Side-chain changes in a minibinder against a Patescibacteria nucleotidyltransferase domain

The site on this nucleotidyltransferase domain-containing protein from the Patescibacteria group posed a problem of mixed chemistry. A binder had to cover a hydrophobic helical face and reach a tryptophan-bearing loop while accommodating the charged groups around both. Nothing was measured: all structures and effects on binding were computed.

Target sequence: MDQQTLLSDTPKNLIEKYRKVLKANNVAFDKMIVFGSFAKKTQHMASDLDVCVVSKEFGKDAFAEMIMLAKYAAQVDSLIEPHPYSPQDLADKWDPLAHEIRIHGIIIQ

Starting binder, 82 residues: LARIIIRRVIKLAKRKIRKHVIKRRGEDPDYDEDEPFTLDNPEDIEFAREITRRARSTLAKFLKEDGLEDEEPYLDRELAKL

The binder's first helix ran from the target's Ile67 and Phe63 toward the loop carrying Trp94, and its second helix lay alongside. Each mutant was compared with the baseline, the best design up to that point.

The binder bearing glycine in place of Asp30 was predicted to engage the target about as tightly as the baseline did. This loop aspartate had hydrogen-bonded to the target's His99, whereas glycine made no lasting contact. The bond seemed to be worth little, as is common where water competes for polar groups, and Asp30 stayed.

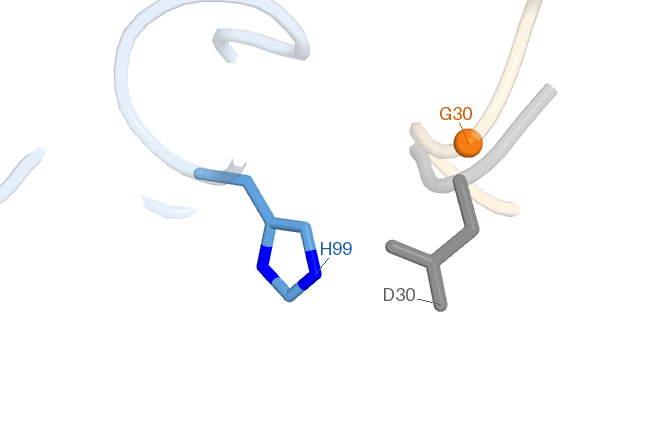
Glycine in place of Asp30 near His99, with the old side chain in gray, the new one in orange and target residues in blue. Only one of the repeated predictions is pictured each time, with dashes for its possible hydrogen bonds; the text goes by what most predictions agree on, which may be fewer bonds.

Against the baseline, glutamate in place of Asp76 likely won on binding. Neither residue, in the binder's third helix, kept in touch with the target, so contacts did not explain the gain. Glutamate has the same charge but suits a helix better, and may have steadied the fold. This mutant became the baseline.

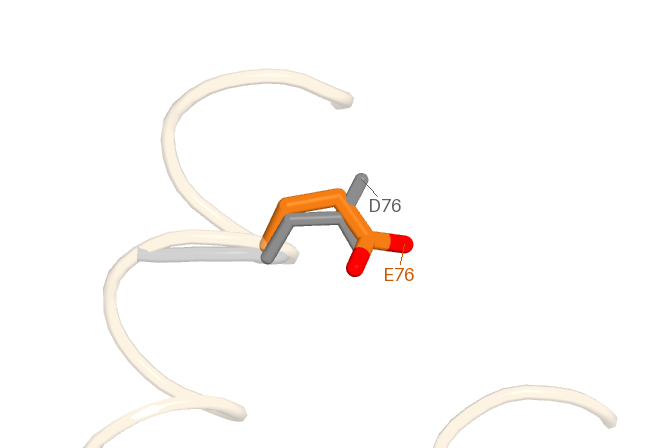
Glutamate in place of Asp76, with no target residue near enough to draw.

Arginine in place of Lys23 left modelled binding essentially unchanged. Both side chains lay against the target's Trp94 from the end of the first helix. Each offers a flexible stalk and a positive tip, which apparently served equally well beside the indole ring. Lysine was retained.

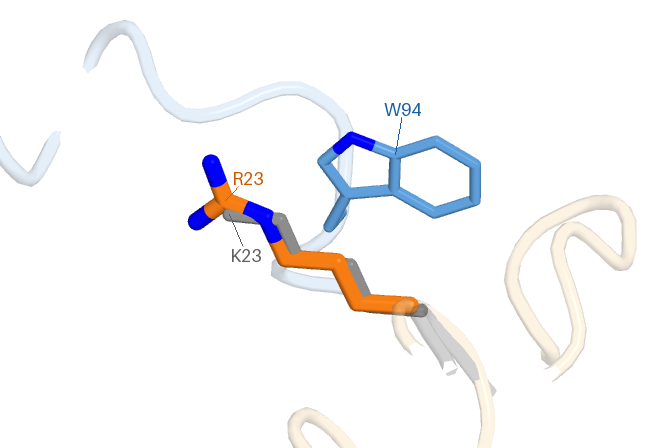
Arginine in place of Lys23, beside the target's Trp94.

With arginine in place of Lys11, predicted affinity held. The first-helix salt bridge to the target's Glu81 survived, suggesting that either positive group could satisfy that carboxylate. The change was not adopted.

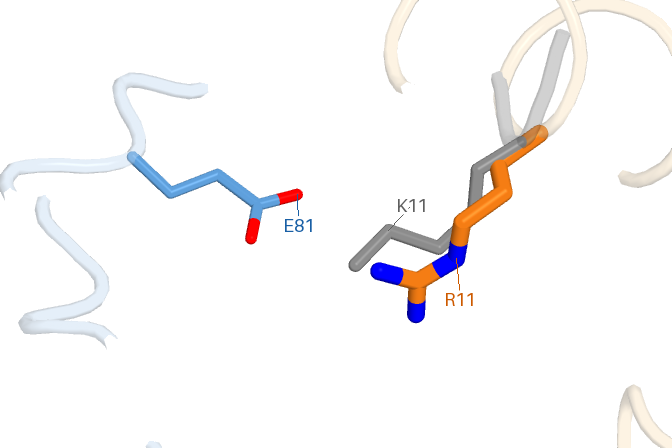
Arginine in place of Lys11, with the target's Glu81.

The computed outcome for serine in place of Tyr31 was a wash. The tyrosine had reached from a binder loop to rest on the target's Pro96, and the much smaller serine lost that contact. Aromatic rings often pair well with proline, but this pairing appeared dispensable. The baseline stood.

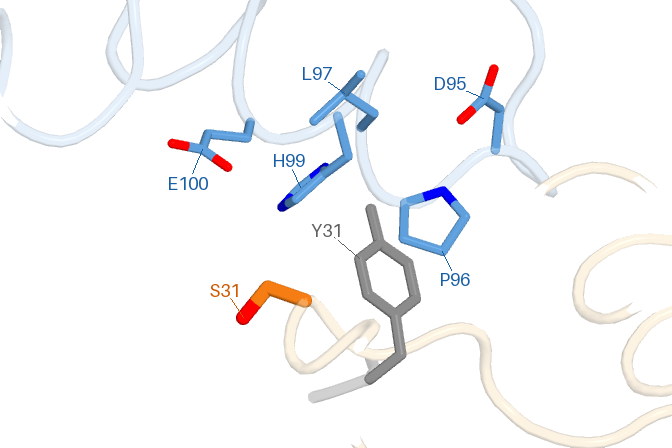
Serine in place of Tyr31, near the target's Asp95, Pro96, Leu97 and His99.

A binder with arginine in place of Lys16 was expected to bind much as the baseline did. Old and new residues both leaned from the first helix onto the target's Phe63, where a long, positively charged side chain of either kind seemed adequate. Lys16 remained.

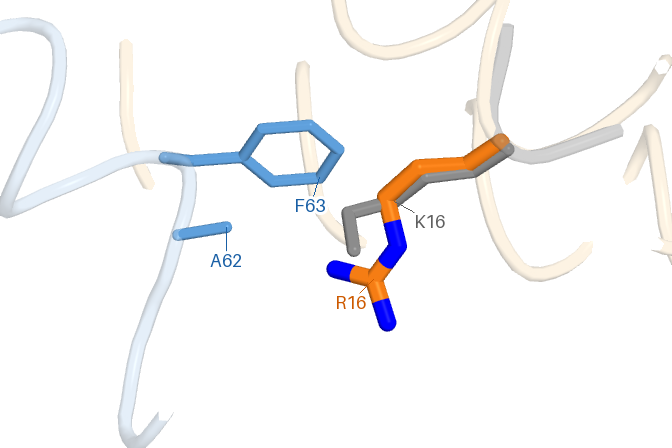
Arginine in place of Lys16, next to the target's Ala62 and Phe63.

Asparagine in place of Thr58 likely tied with the baseline on binding. From the second helix, it touched the target's Phe63 and Ala64 just as threonine had. This spot evidently tolerated either modest polar side chain, and threonine was kept.

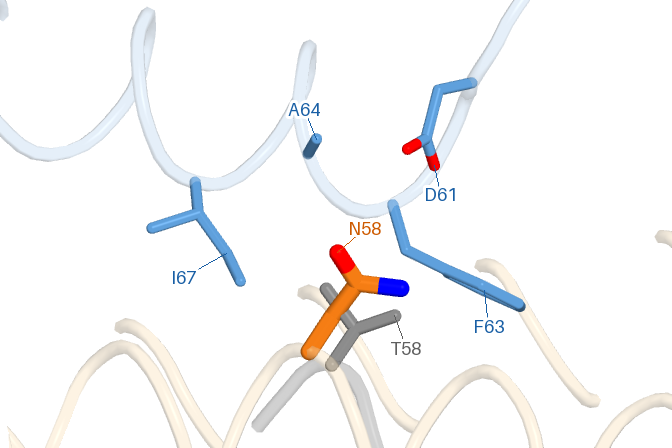
Asparagine in place of Thr58, with the target's Asp61, Phe63, Ala64 and Ile67.

Tyrosine in place of Lys23 was a predicted regression from the baseline and was dropped. It still met the target's Trp94, so the contacts alone gave no reason. Since arginine had been tolerated, the cost may have come from losing the positive charge near an acidic loop, or from fitting a rigid ring where a flexible chain had been.

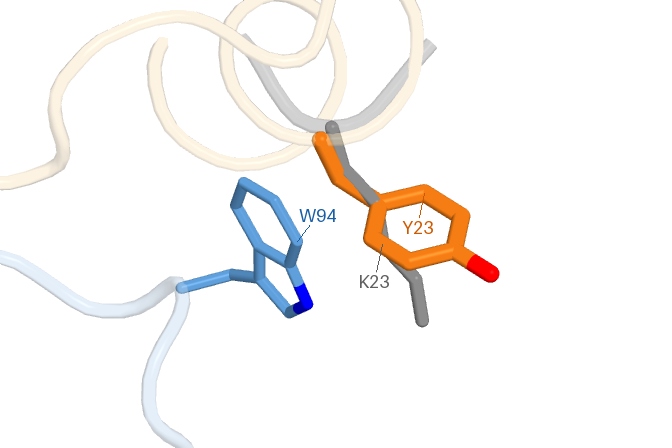
Tyrosine in place of Lys23, alongside the target's Trp94.

Modelled affinity stayed about level with valine in place of Ile22. In the baseline this first-helix isoleucine sat against the target's Trp94, and valine did too. Shortening the branched side chain by a carbon apparently left enough nonpolar surface for the ring. Isoleucine stayed.

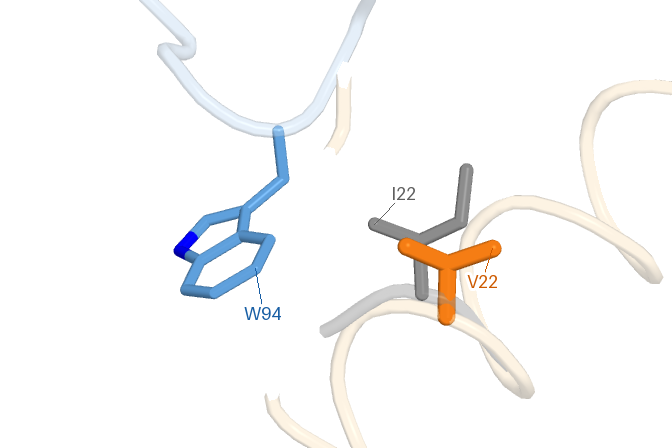
Valine in place of Ile22, by the target's Trp94.

For glycine in place of Arg8, the predicted result was neither gain nor loss. The arginine, in the first helix, had hydrogen-bonded to the target's backbone at Ser78 and Ile80 and lain against Glu81, while glycine only grazed Met66. The contacts did not account for the tie, though the cost of stripping water from arginine may have offset its bonds. The change was set aside.

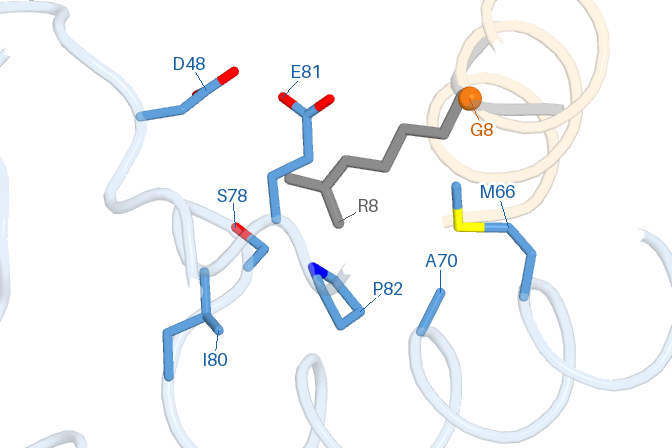
Glycine in place of Arg8, with target residues including Met66, Ser78, Ile80 and Glu81.

The mutant carrying valine in place of Tyr31 was computed to hold the target about as well as the baseline. Valine merely brushed the target's Pro96, where the tyrosine ring had rested. Together with serine, it suggested that this loop position contributed little, and Tyr31 was left alone.

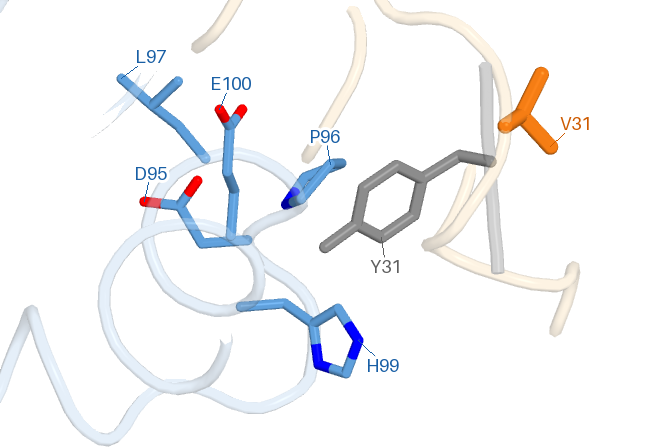
Valine in place of Tyr31, near the target's Asp95, Pro96, Leu97 and His99.

Set against the baseline, leucine in place of Ala55 likely lost on binding. Both residues faced the target's Phe63 from the second helix, and the mutant even gained a salt bridge from the binder's Arg8 to the target's Glu81. Phe63 was already closely surrounded by binder side chains, so the larger leucine probably crowded it. Alanine was retained.

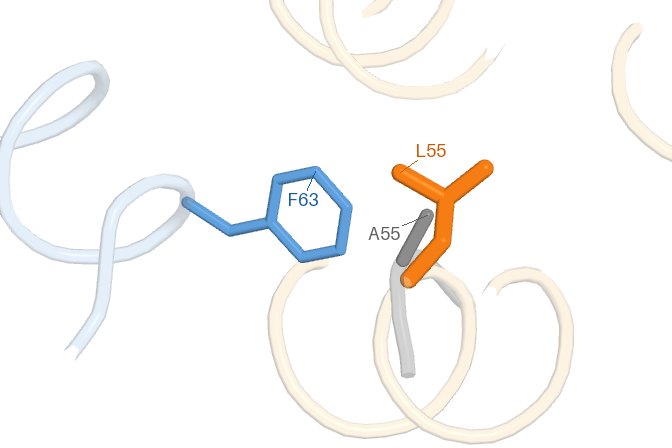
Leucine in place of Ala55, facing the target's Phe63.

Phenylalanine in place of Lys23 marked a step down in predicted binding, and it was discarded. Contact with the target's Trp94 persisted, as it had with tyrosine. Because both rings fared worse, tyrosine's hydroxyl was unlikely to be the cause, and a preference for a flexible cation fitted every variant tried here.

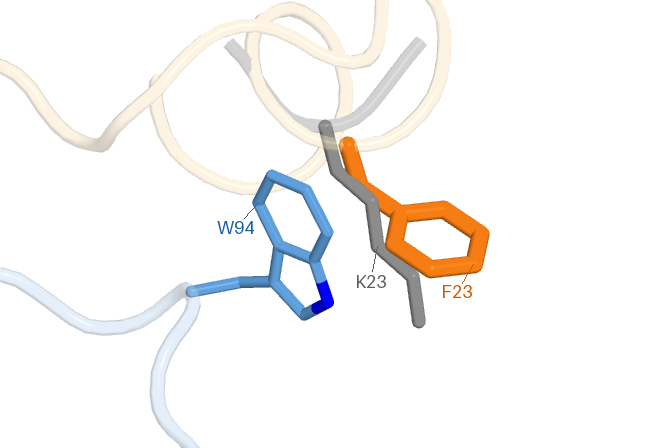
Phenylalanine in place of Lys23, beside the target's Trp94.

As a result of leucine in place of Lys19, predicted affinity increased. The lysine, in the first helix, had formed a salt bridge with the target's Asp92 and lain against Trp94 and Asp95. Leucine gave up the bridge but kept the other contacts. Meanwhile the binder's Lys23 took over the pairing with Asp92, and its Ile22 gained contact with the target's Pro96. A nonpolar, helix-friendly side chain probably sat more comfortably against the tryptophan while its neighbor supplied the charge. This mutant became the baseline.

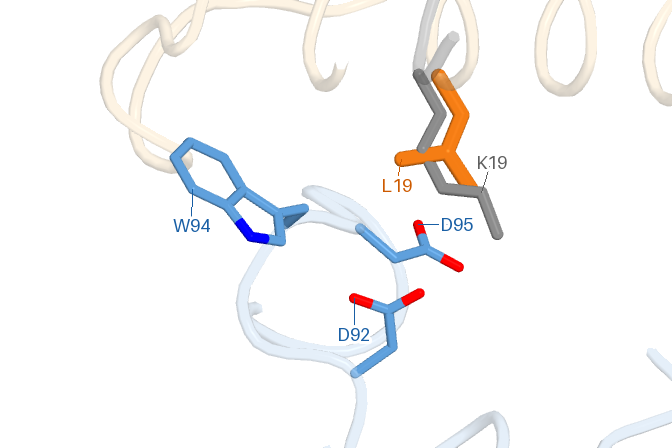
Leucine in place of Lys19, with the target's Asp92, Trp94 and Asp95.

The modelled outcome for arginine in place of His20 was a loss relative to that baseline. Neither side chain made sustained contact with the target from this first-helix position, leaving the result unexplained at the interface. Extra positive charge on an already basic helix may have unsettled the binder. Histidine stayed.

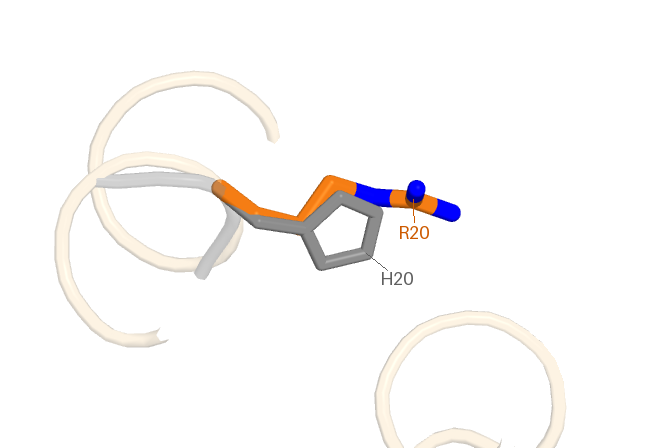
Arginine in place of His20, with no target residue within drawing range.

The binder bearing proline in place of Leu19 was predicted to engage the target far less tightly than the baseline did. Leucine had nestled against the target's Trp94 and Asp95, but proline only skimmed Trp94 and Pro96. The binder's Ile22 also lost its contact with Pro96, and Lys23 its bridge to Asp92. Unlike lysine or leucine, proline cannot donate a backbone hydrogen bond, so it probably distorted the helix and displaced these neighbors. Leucine was kept.

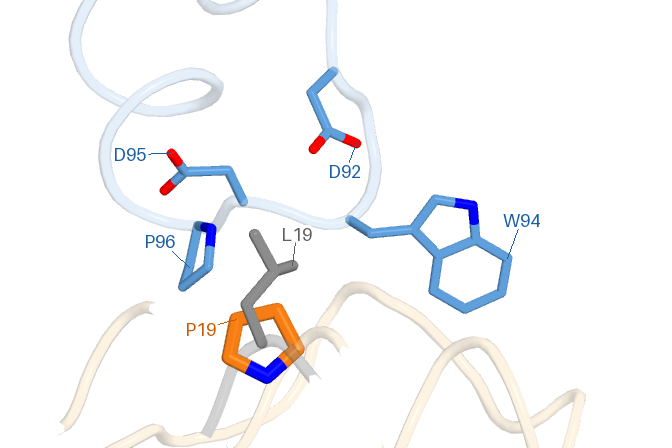
Proline in place of Leu19, with the target's Asp92, Trp94, Asp95 and Pro96.

The best design overall carried glutamate in place of Asp76 and leucine in place of Lys19. It was predicted to bind far better than the starting binder, and its interface was modelled with confidence.

Final binder: LARIIIRRVIKLAKRKIRLHVIKRRGEDPDYDEDEPFTLDNPEDIEFAREITRRARSTLAKFLKEDGLEDEEPYLERELAKL

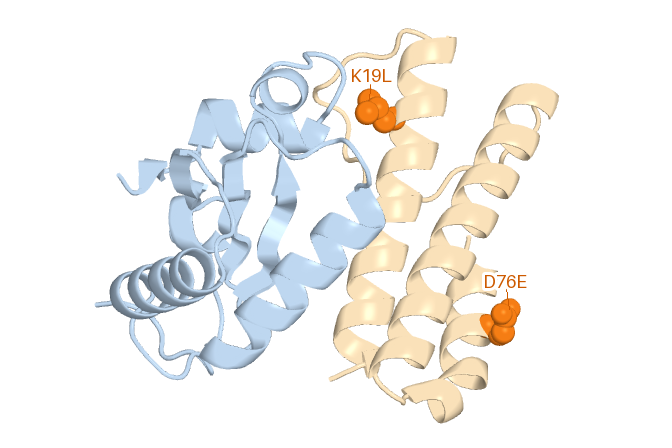
The whole final complex, with the target in pale blue, the binder in pale orange and side chains that differ from the start as orange spheres.

The predictions favored a binder that covered the target's Phe63, Met66 and Ile67 with nonpolar side chains. The binder's Ile5, Val9, Leu12, Ala13, Ile51, Leu59 and Phe62 did much of that covering, although none was varied. Beside Phe63, binder position 55 was better as alanine than as leucine, while 16 accepted lysine or arginine and 58 threonine or asparagine. At the target's Trp94 loop, the preferred arrangement was leucine at binder position 19, a branched nonpolar residue at 22 and a flexible cation at 23, where lysine could reach Asp92. Either cation at binder position 11 paired with the target's Glu81, and the binder's untested Asp66 paired with Lys71. The side chains of the binder's Arg8, Asp30 and Tyr31 each appeared individually dispensable, while glutamate was favored at 76, away from the interface. The changes the predictions warned against were aromatic rings at 23, added bulk at 55, arginine at 20 and, most strongly, proline at 19.